# Mutating a helical minibinder against a Paenibacillus integrase

The site on this target, a site-specific integrase from Paenibacillus (possibly a single domain of it), posed a mixed chemical problem. Nonpolar helix surface lay among arginines and lysines, so a binder had to cover hydrocarbon while leaving the charges paired or in water.

Target sequence: MNYIQGFEAYLRSKDRSENTVSCYIRDVLQFIAWYRGKTEYGLDKWIELDGVEYKKVLQSTNQAILTINRKIASINVFSQWMHQQGYIKEEIHIEAVRNKVVRQYRVVRSRSFCR

Starting minibinder, 71 residues: SSSEEEKEAIEAIMKIILKIGMLLYQVDEEIEKEEGLSKEEKKALKKILGPIRPLLFQIEDKLEEEEEEEE

Folding the sequences together gives this model.
């Protein structure tokens, strides 16, 4: 099943800009590559624990919290779409990494989502 | 030195890298569907193609960092 092609079509049907679509697809491709590297199961077997594990992988990198949270948001949108399509039984939601000190608030908010 | 020209070049490169990433995903799907390949042949192809994706992701992450540093 080509989930990326379907997800791209979904995003374009929501009148998202090309840059926004590209950003979501980029983040989701990274998740799918990780998921396929850890298991032989298809994405239709994706469960909440897999999301928790990917979040830990992202946190182990040297990426900024804003970048990690952008990727989490992209994956949550992808999960919502997969659930709407019936590909997964339960919608999966990954909680964002909390930033205890909110400095440069304007920048943080603009970088929490793909633009 | 033009910040605007650098941003445009980075964006163009990011679009090319995204197209490559999507193509690699499609190749994976076609390999998985291919009944003419044995399980061992599919595994060998995944081993050959596997290192490419992390390199693309590293390049994308680096380019995003450079874009962020400029504003």

All structures and all gains or losses in binding were computed, and none was checked by experiment. Each mutant was made from, and compared with, the best design so far, called the parent. Mutated positions always belong to the binder.

## K15M, M22E and E68D

M22 in the binder's first helix rested against target I25, while K15 and E68 grazed target N19 and R111. Computed binding went down, and no reliable pose emerged. Placing a charge against isoleucine was a plausible cause, although M22E was not tested alone.

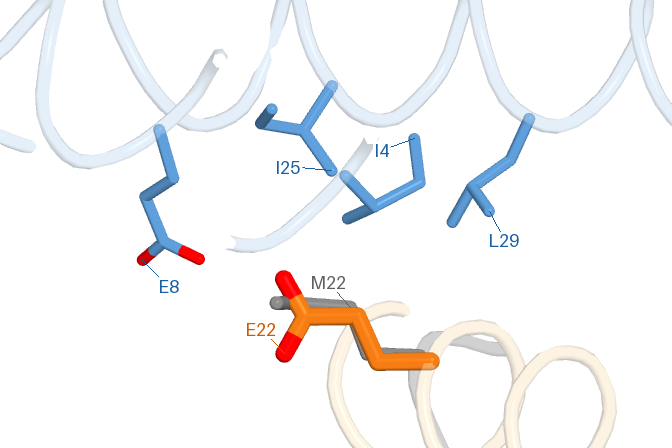
M22E near target I4, E8, I25 and L29, with the old side chain gray, the new one orange and target residues blue. Here and below, any dashes link polar atoms that lie close in one sampled model; a bond that most other predictions lack is treated as absent in the text.

## M14G and D28E

M14 lay against target R26, and D28 just reached target R36. The mutant ranked about level with the parent and was not kept. Glycine gave up the packing, while the longer E28 formed a salt bridge with target R36. The effects may have cancelled, or both may have been small.

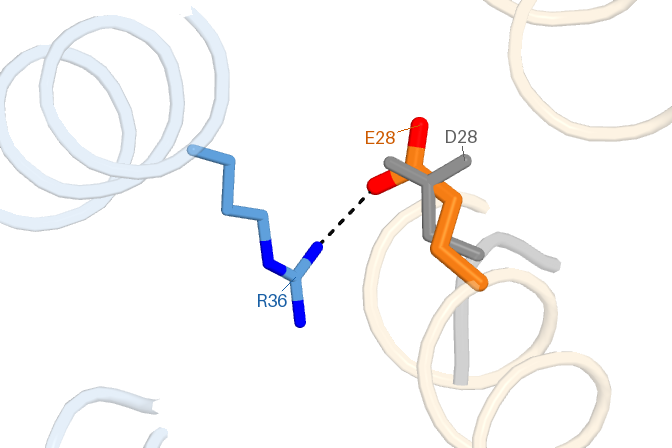
D28E beside target R36.

## L18F and E64Y

L18 touched target S22, I25 and R26, and E64 in the second helix paired with target R70. The mutations were computed to be unfavorable. F18 no longer reached target R26, Y64 traded the salt bridge for packing on target C23 and R70, and binder M14 and M22 lost contacts. The rings apparently did not repay these losses.

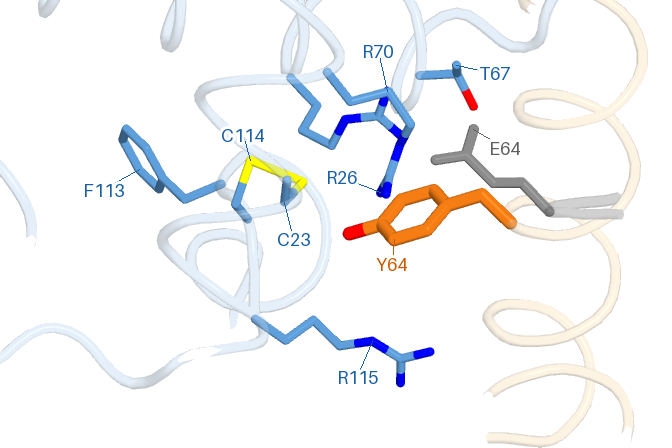
E64Y near target C23, R26, T67 and R70.

## G50N and E60M

G50 had no stable partner, and E60 leaned on target R26 without forming a salt bridge. Computed binding went up, making this the new parent. N50 remained free, M60 packed on the same arginine, and nearby contacts were rearranged. Methionine may have suited the hydrocarbon stem of arginine better than glutamate did.

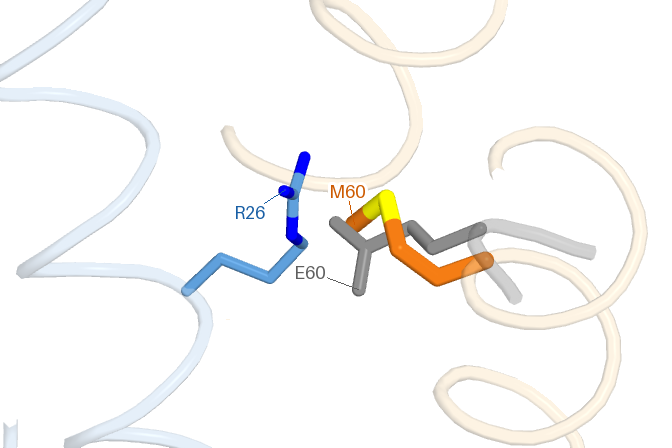
E60M beside target R26.

## Y25R, D61S and E71K

Y25 sat among target N2, I4, L29, I32 and R36 and hydrogen-bonded to the backbone of target M1 and Y3. D61 paired with target K71, while binder E71 had no lasting contact. The mutant ranked far lower and lacked a dependable pose. Arginine was probably ill suited to a largely nonpolar pocket bordered by another arginine, and D61S also removed a complementary charge.

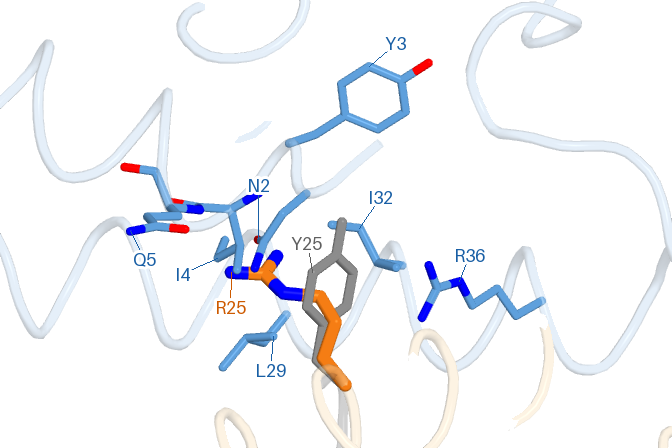
Y25R laid onto the parent's pose, near target I4, L29, I32 and R36.

## Y25F, K43N and E64L

Y25 occupied its pocket, K43 brushed target E40, and E64 bridged target R26 and R70. The mutations were predicted to diminish binding greatly, and the binder could not be placed with confidence. Phenylalanine lacks the hydrogen-bonding hydroxyl and leucine lacks the charge, so either loss could have been responsible.

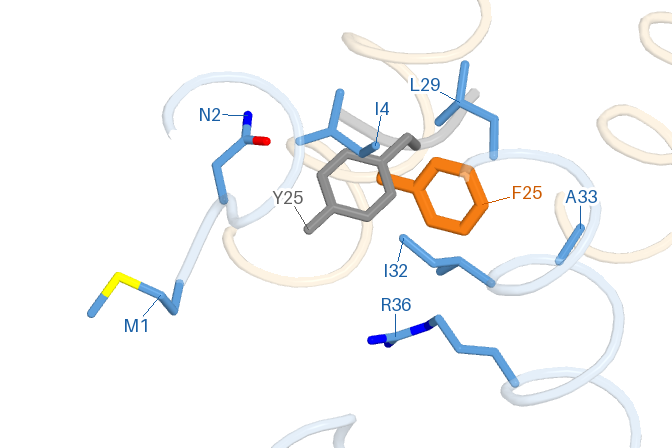
Y25F among target M1, I4, L29, I32 and R36.

## M14L and F57L

M14 only skimmed target R26, whereas F57 covered target L29 and Q30. This mutant ranked lower. L14 found no partner, L57 retained only target Q30, and binder Y25 lost its bond to target Y3. Since the earlier mutant carrying M14G had held level, the missing ring at position 57 was the likelier cause.

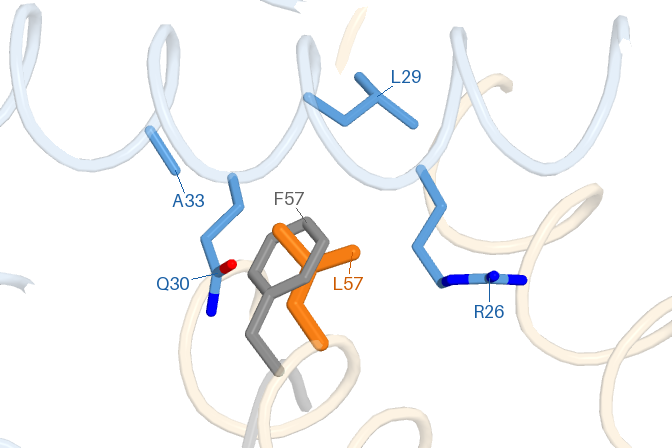
F57L near target R26, L29, Q30 and A33.

## Y25L, R53D and E68Q

Y25 supplied packing and backbone hydrogen bonds, R53 touched target A33, and E68 grazed target T67. Computed binding fell steeply. L25 kept much of the packing but neither hydrogen bond, D53 still met target A33, and Q68 reached target R111 and F113. Nonpolar contact alone seemed insufficient at position 25.

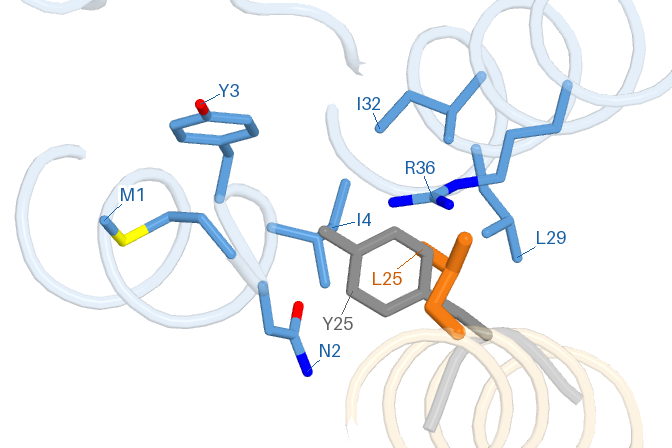
Y25L among target M1, Y3, I4, L29, I32 and R36.

## D28N and E29L

Both acids formed salt bridges with target R36, and E29 also bonded to the backbone of target M1. Replacing them was computed to be unfavorable. N28 lost contact, L29 lay against target N2, and binder Y25 lost its bond to target Y3. Binder E32 took over pairing with the arginine, but apparently could not replace the original network.

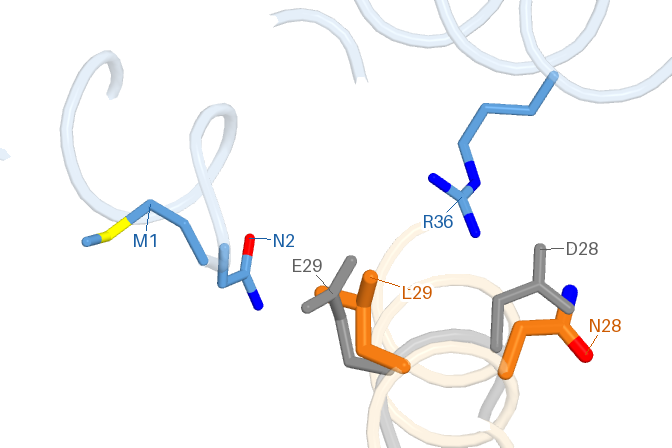
E29L and D28N near target M1, N2 and R36.

## G21S, R53Q and E68Y

G21 and E68 made glancing contact with target L29 and T67, respectively, and R53 rested on target A33. The mutant ranked far higher and became the parent. The new side chains made much the same modest contacts, which did not explain the gain. Elsewhere, binder M14, K15 and E67 engaged target F113. Removing a positive charge near target R36 might also have helped, but no mutation was isolated.

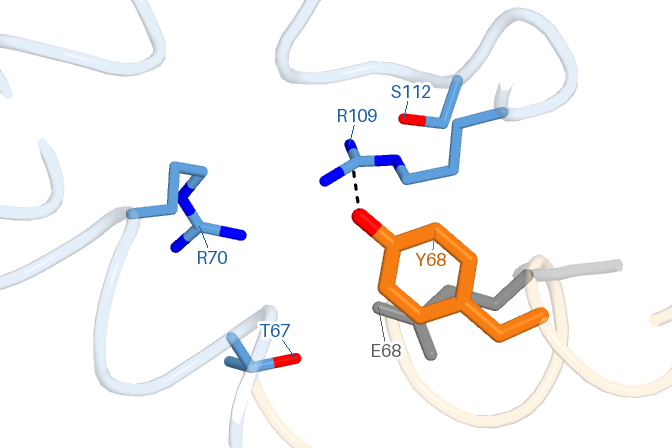
E68Y near target T67, R70, R109 and S112.

## E11L, E64W and E67Q

E11 touched target F113, E64 paired with target R26 and R70, and E67 met target S112 and the F113 backbone. Computed binding went down. L11 preserved its packing, but W64 touched only target S112 and Q67 disengaged. Losing the salt bridges offered the simplest explanation.

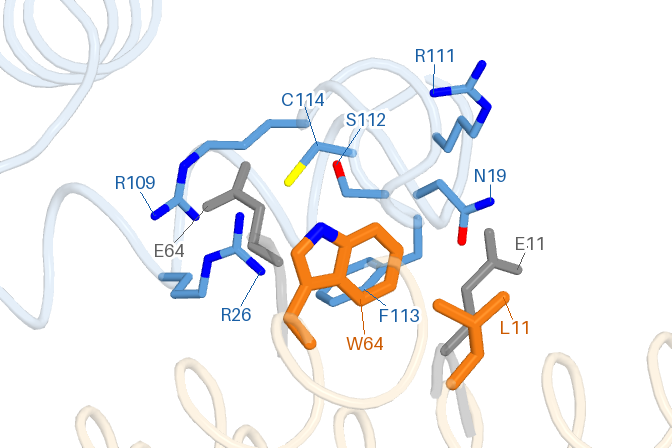
E64W and E11L near target R26, S112 and F113.

## L18T and Y25E

L18 lay against target S22 and R26, and Y25 filled the pocket by the target's amino terminus. The pair was computed to be strongly unfavorable. The binder shifted, with T18 on target I25 and R26. E25 paired with target R36 and touched L29, but a salt bridge seemed a poor exchange for the ring's broad packing and the hydrogen bonds.

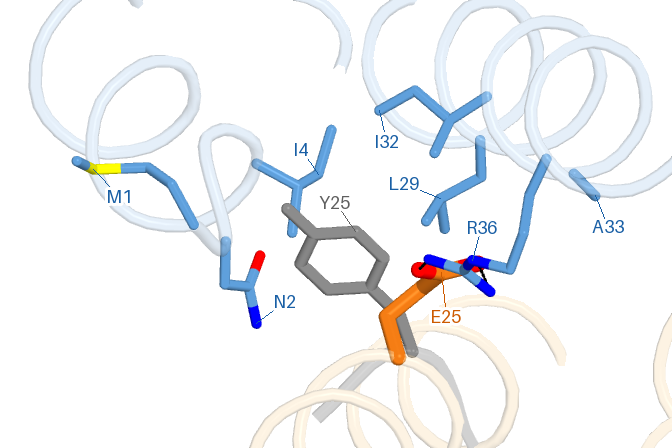
Y25E among target I4, L29, I32 and R36.

## L18E, F57T and D61H

All three original residues touched target R26. L18 also met target S22, F57 covered target L29 and Q30, and D61 paired with target K71. The mutant ranked far lower. In an altered pose, E18 hydrogen-bonded to target S22 and H61 to target Q30 and K71, while T57 kept only target Q30. These bonds probably could not offset the lost aromatic surface and salt bridges.

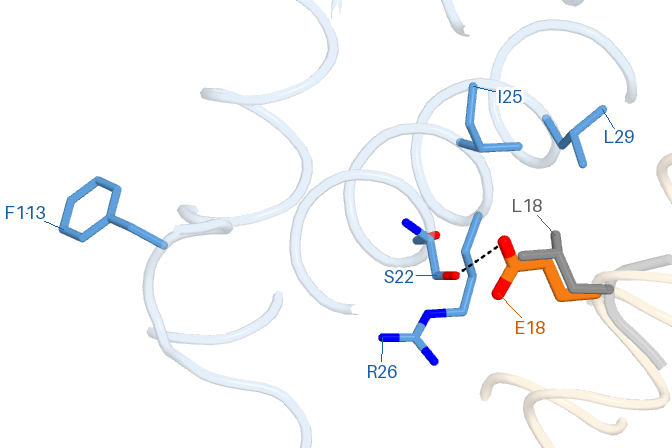
L18E near target S22, I25 and R26.

## Y25W and M60Y

Y25 held its usual pocket contacts, and M60 packed on target R26 and bonded to it through the binder's backbone. Computed binding dropped sharply. Y60 stayed on that arginine, but the pose moved and W25 touched only target I32 and R36. The indole was probably the wrong size and shape to reproduce tyrosine's interactions.

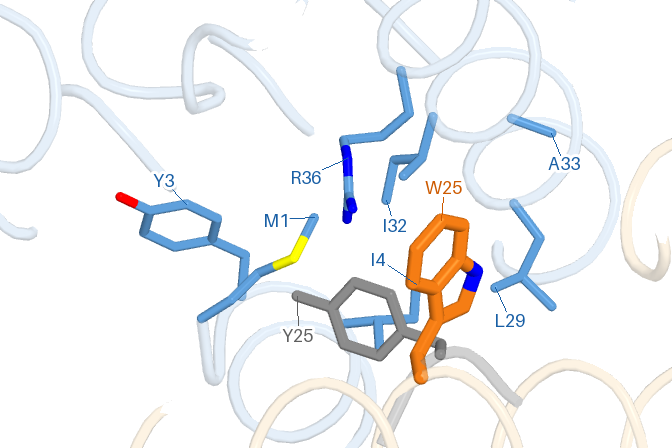
Y25W among target M1, Y3, I32 and R36.

## M22I and P54I

M22 contacted target I25 and L29, while P54 in the second helix had no steady partner. The mutations were predicted to boost binding and were carried forward. I22 kept both contacts, I54 reached target A33, and binder N50 bonded to that alanine's backbone, although binder Y25 lost its bond to target M1 and E67 its bond to target F113. Replacing proline may have both regularized the helix and added packing.

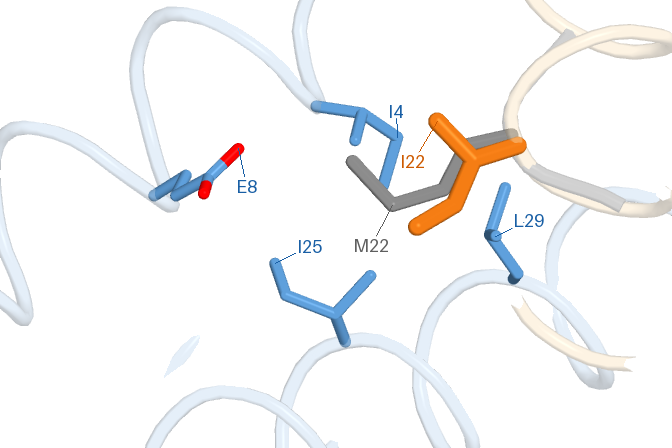
M22I near target I4, E8, I25 and L29.

## E64D and E67L

E64 bridged target R26 and R70, whereas E67 now lacked a stable contact. Computed binding was essentially unchanged, and the parent stayed. D64 preserved both salt bridges and L67 remained free, suggesting that charge mattered more than length at position 64.

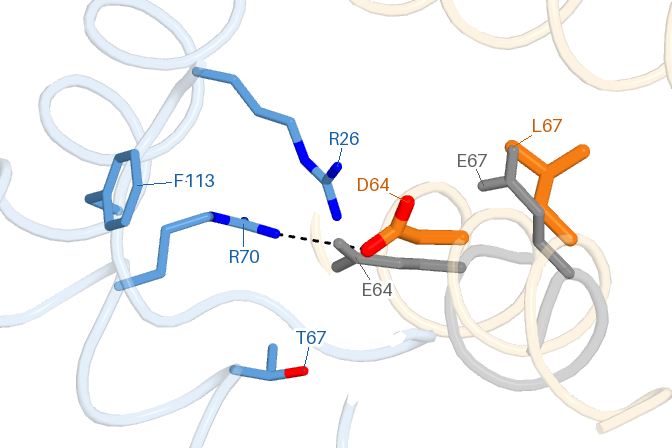
E64D and E67L near target R26, T67, R70 and F113.

## K33E, G36K and Y68E

K33 and G36 made no lasting contact, and Y68 only brushed target T67. The mutant ranked alongside the parent, which was retained. E33 and K36 stayed unengaged, and E68 grazed target T67 and S110. Tyrosine at position 68 therefore seemed dispensable in this parent.

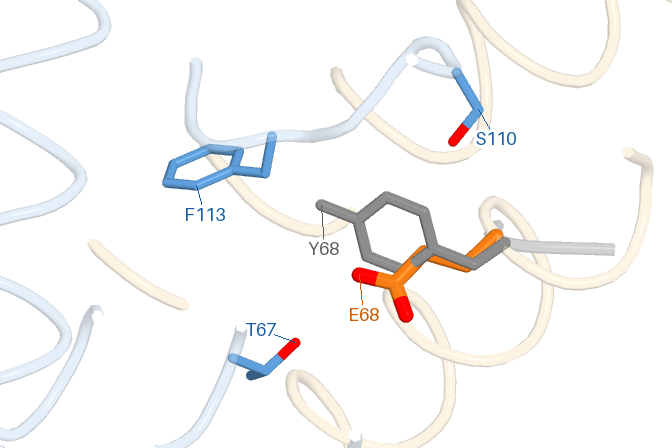
Y68E near target T67, S110 and F113.

## S21W, Y25L and N50Y

S21 skimmed target L29, Y25 filled its pocket and bonded to target Y3, and N50 bonded to target A33. The combination was predicted to diminish binding severely, and no convincing pose was found. This agreed with the earlier mutant carrying Y25L, although the two new rings may also have crowded the interface.

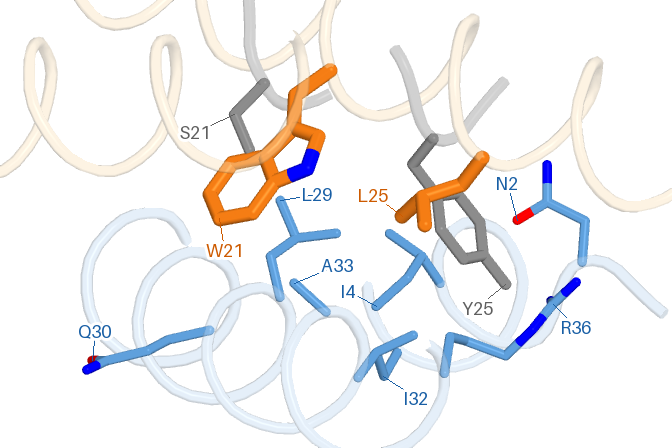
Y25L and S21W near target I4, L29, I32 and A33.

## L18G, Q53E and E64D

L18 touched target S22 and R26, Q53 lay on target A33, and E64 paired with target R26 and R70. The mutations were computed to be about neutral and were not kept. The pose shifted, G18 lost contact, and E53 made only glancing ones. D64 kept its bridge to target R26 and hydrogen-bonded to target S112, which may have offset the losses.

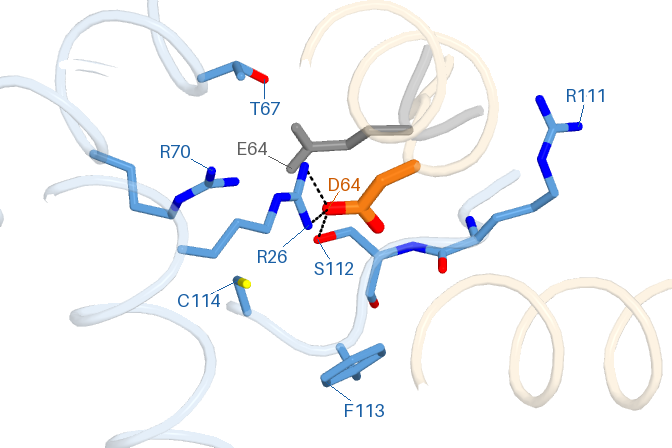
E64D near target R26, R70, R111 and S112.

## The resulting design and what the site favored

The best design came from the M22I and P54I mutant, which also inherited G21S, G50N, R53Q, E60M and E68Y. It ranked far higher than the starting design, and its interface was predicted with confidence.

Final sequence: SSSEEEKEAIEAIMKIILKISILLYQVDEEIEKEEGLSKEEKKALKKILNPIQILLFQIMDKLEEEEYEEE

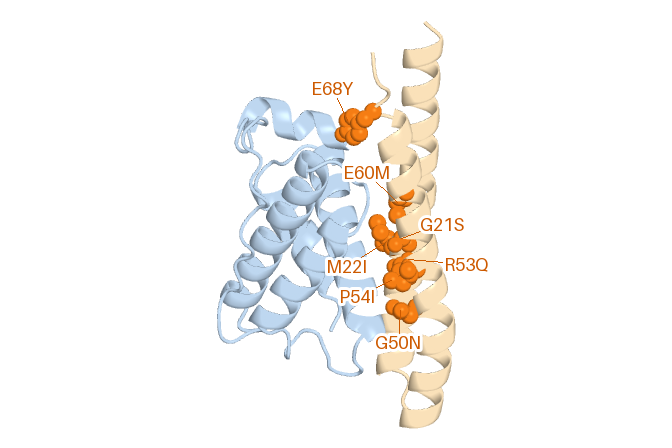
The final complex, with the target pale blue, the binder pale orange and side chains that differ from the start as orange spheres.

The predictions most consistently favored tyrosine at binder position 25, packed among target I4, L29, I32 and R36 and hydrogen-bonded to the Y3 backbone. Every mutant with arginine, phenylalanine, leucine, glutamate or tryptophan there ranked far lower, although each carried other mutations. Around it, they favored nonpolar side chains: isoleucines at 22 and 54, phenylalanine at 57 and methionine at 60, together covering the target helix from I25 to A33. Leucine at 18 appeared less essential.

At the edges, the predictions favored acids, at 28 and 29 for target R36 and at 61 and 64 for target R26, R70 and K71, with aspartate or glutamate serving at 64. They argued against exchanging these acids for uncharged side chains, shrinking the ring at 57, placing a charge at 22 and, above all, replacing Y25.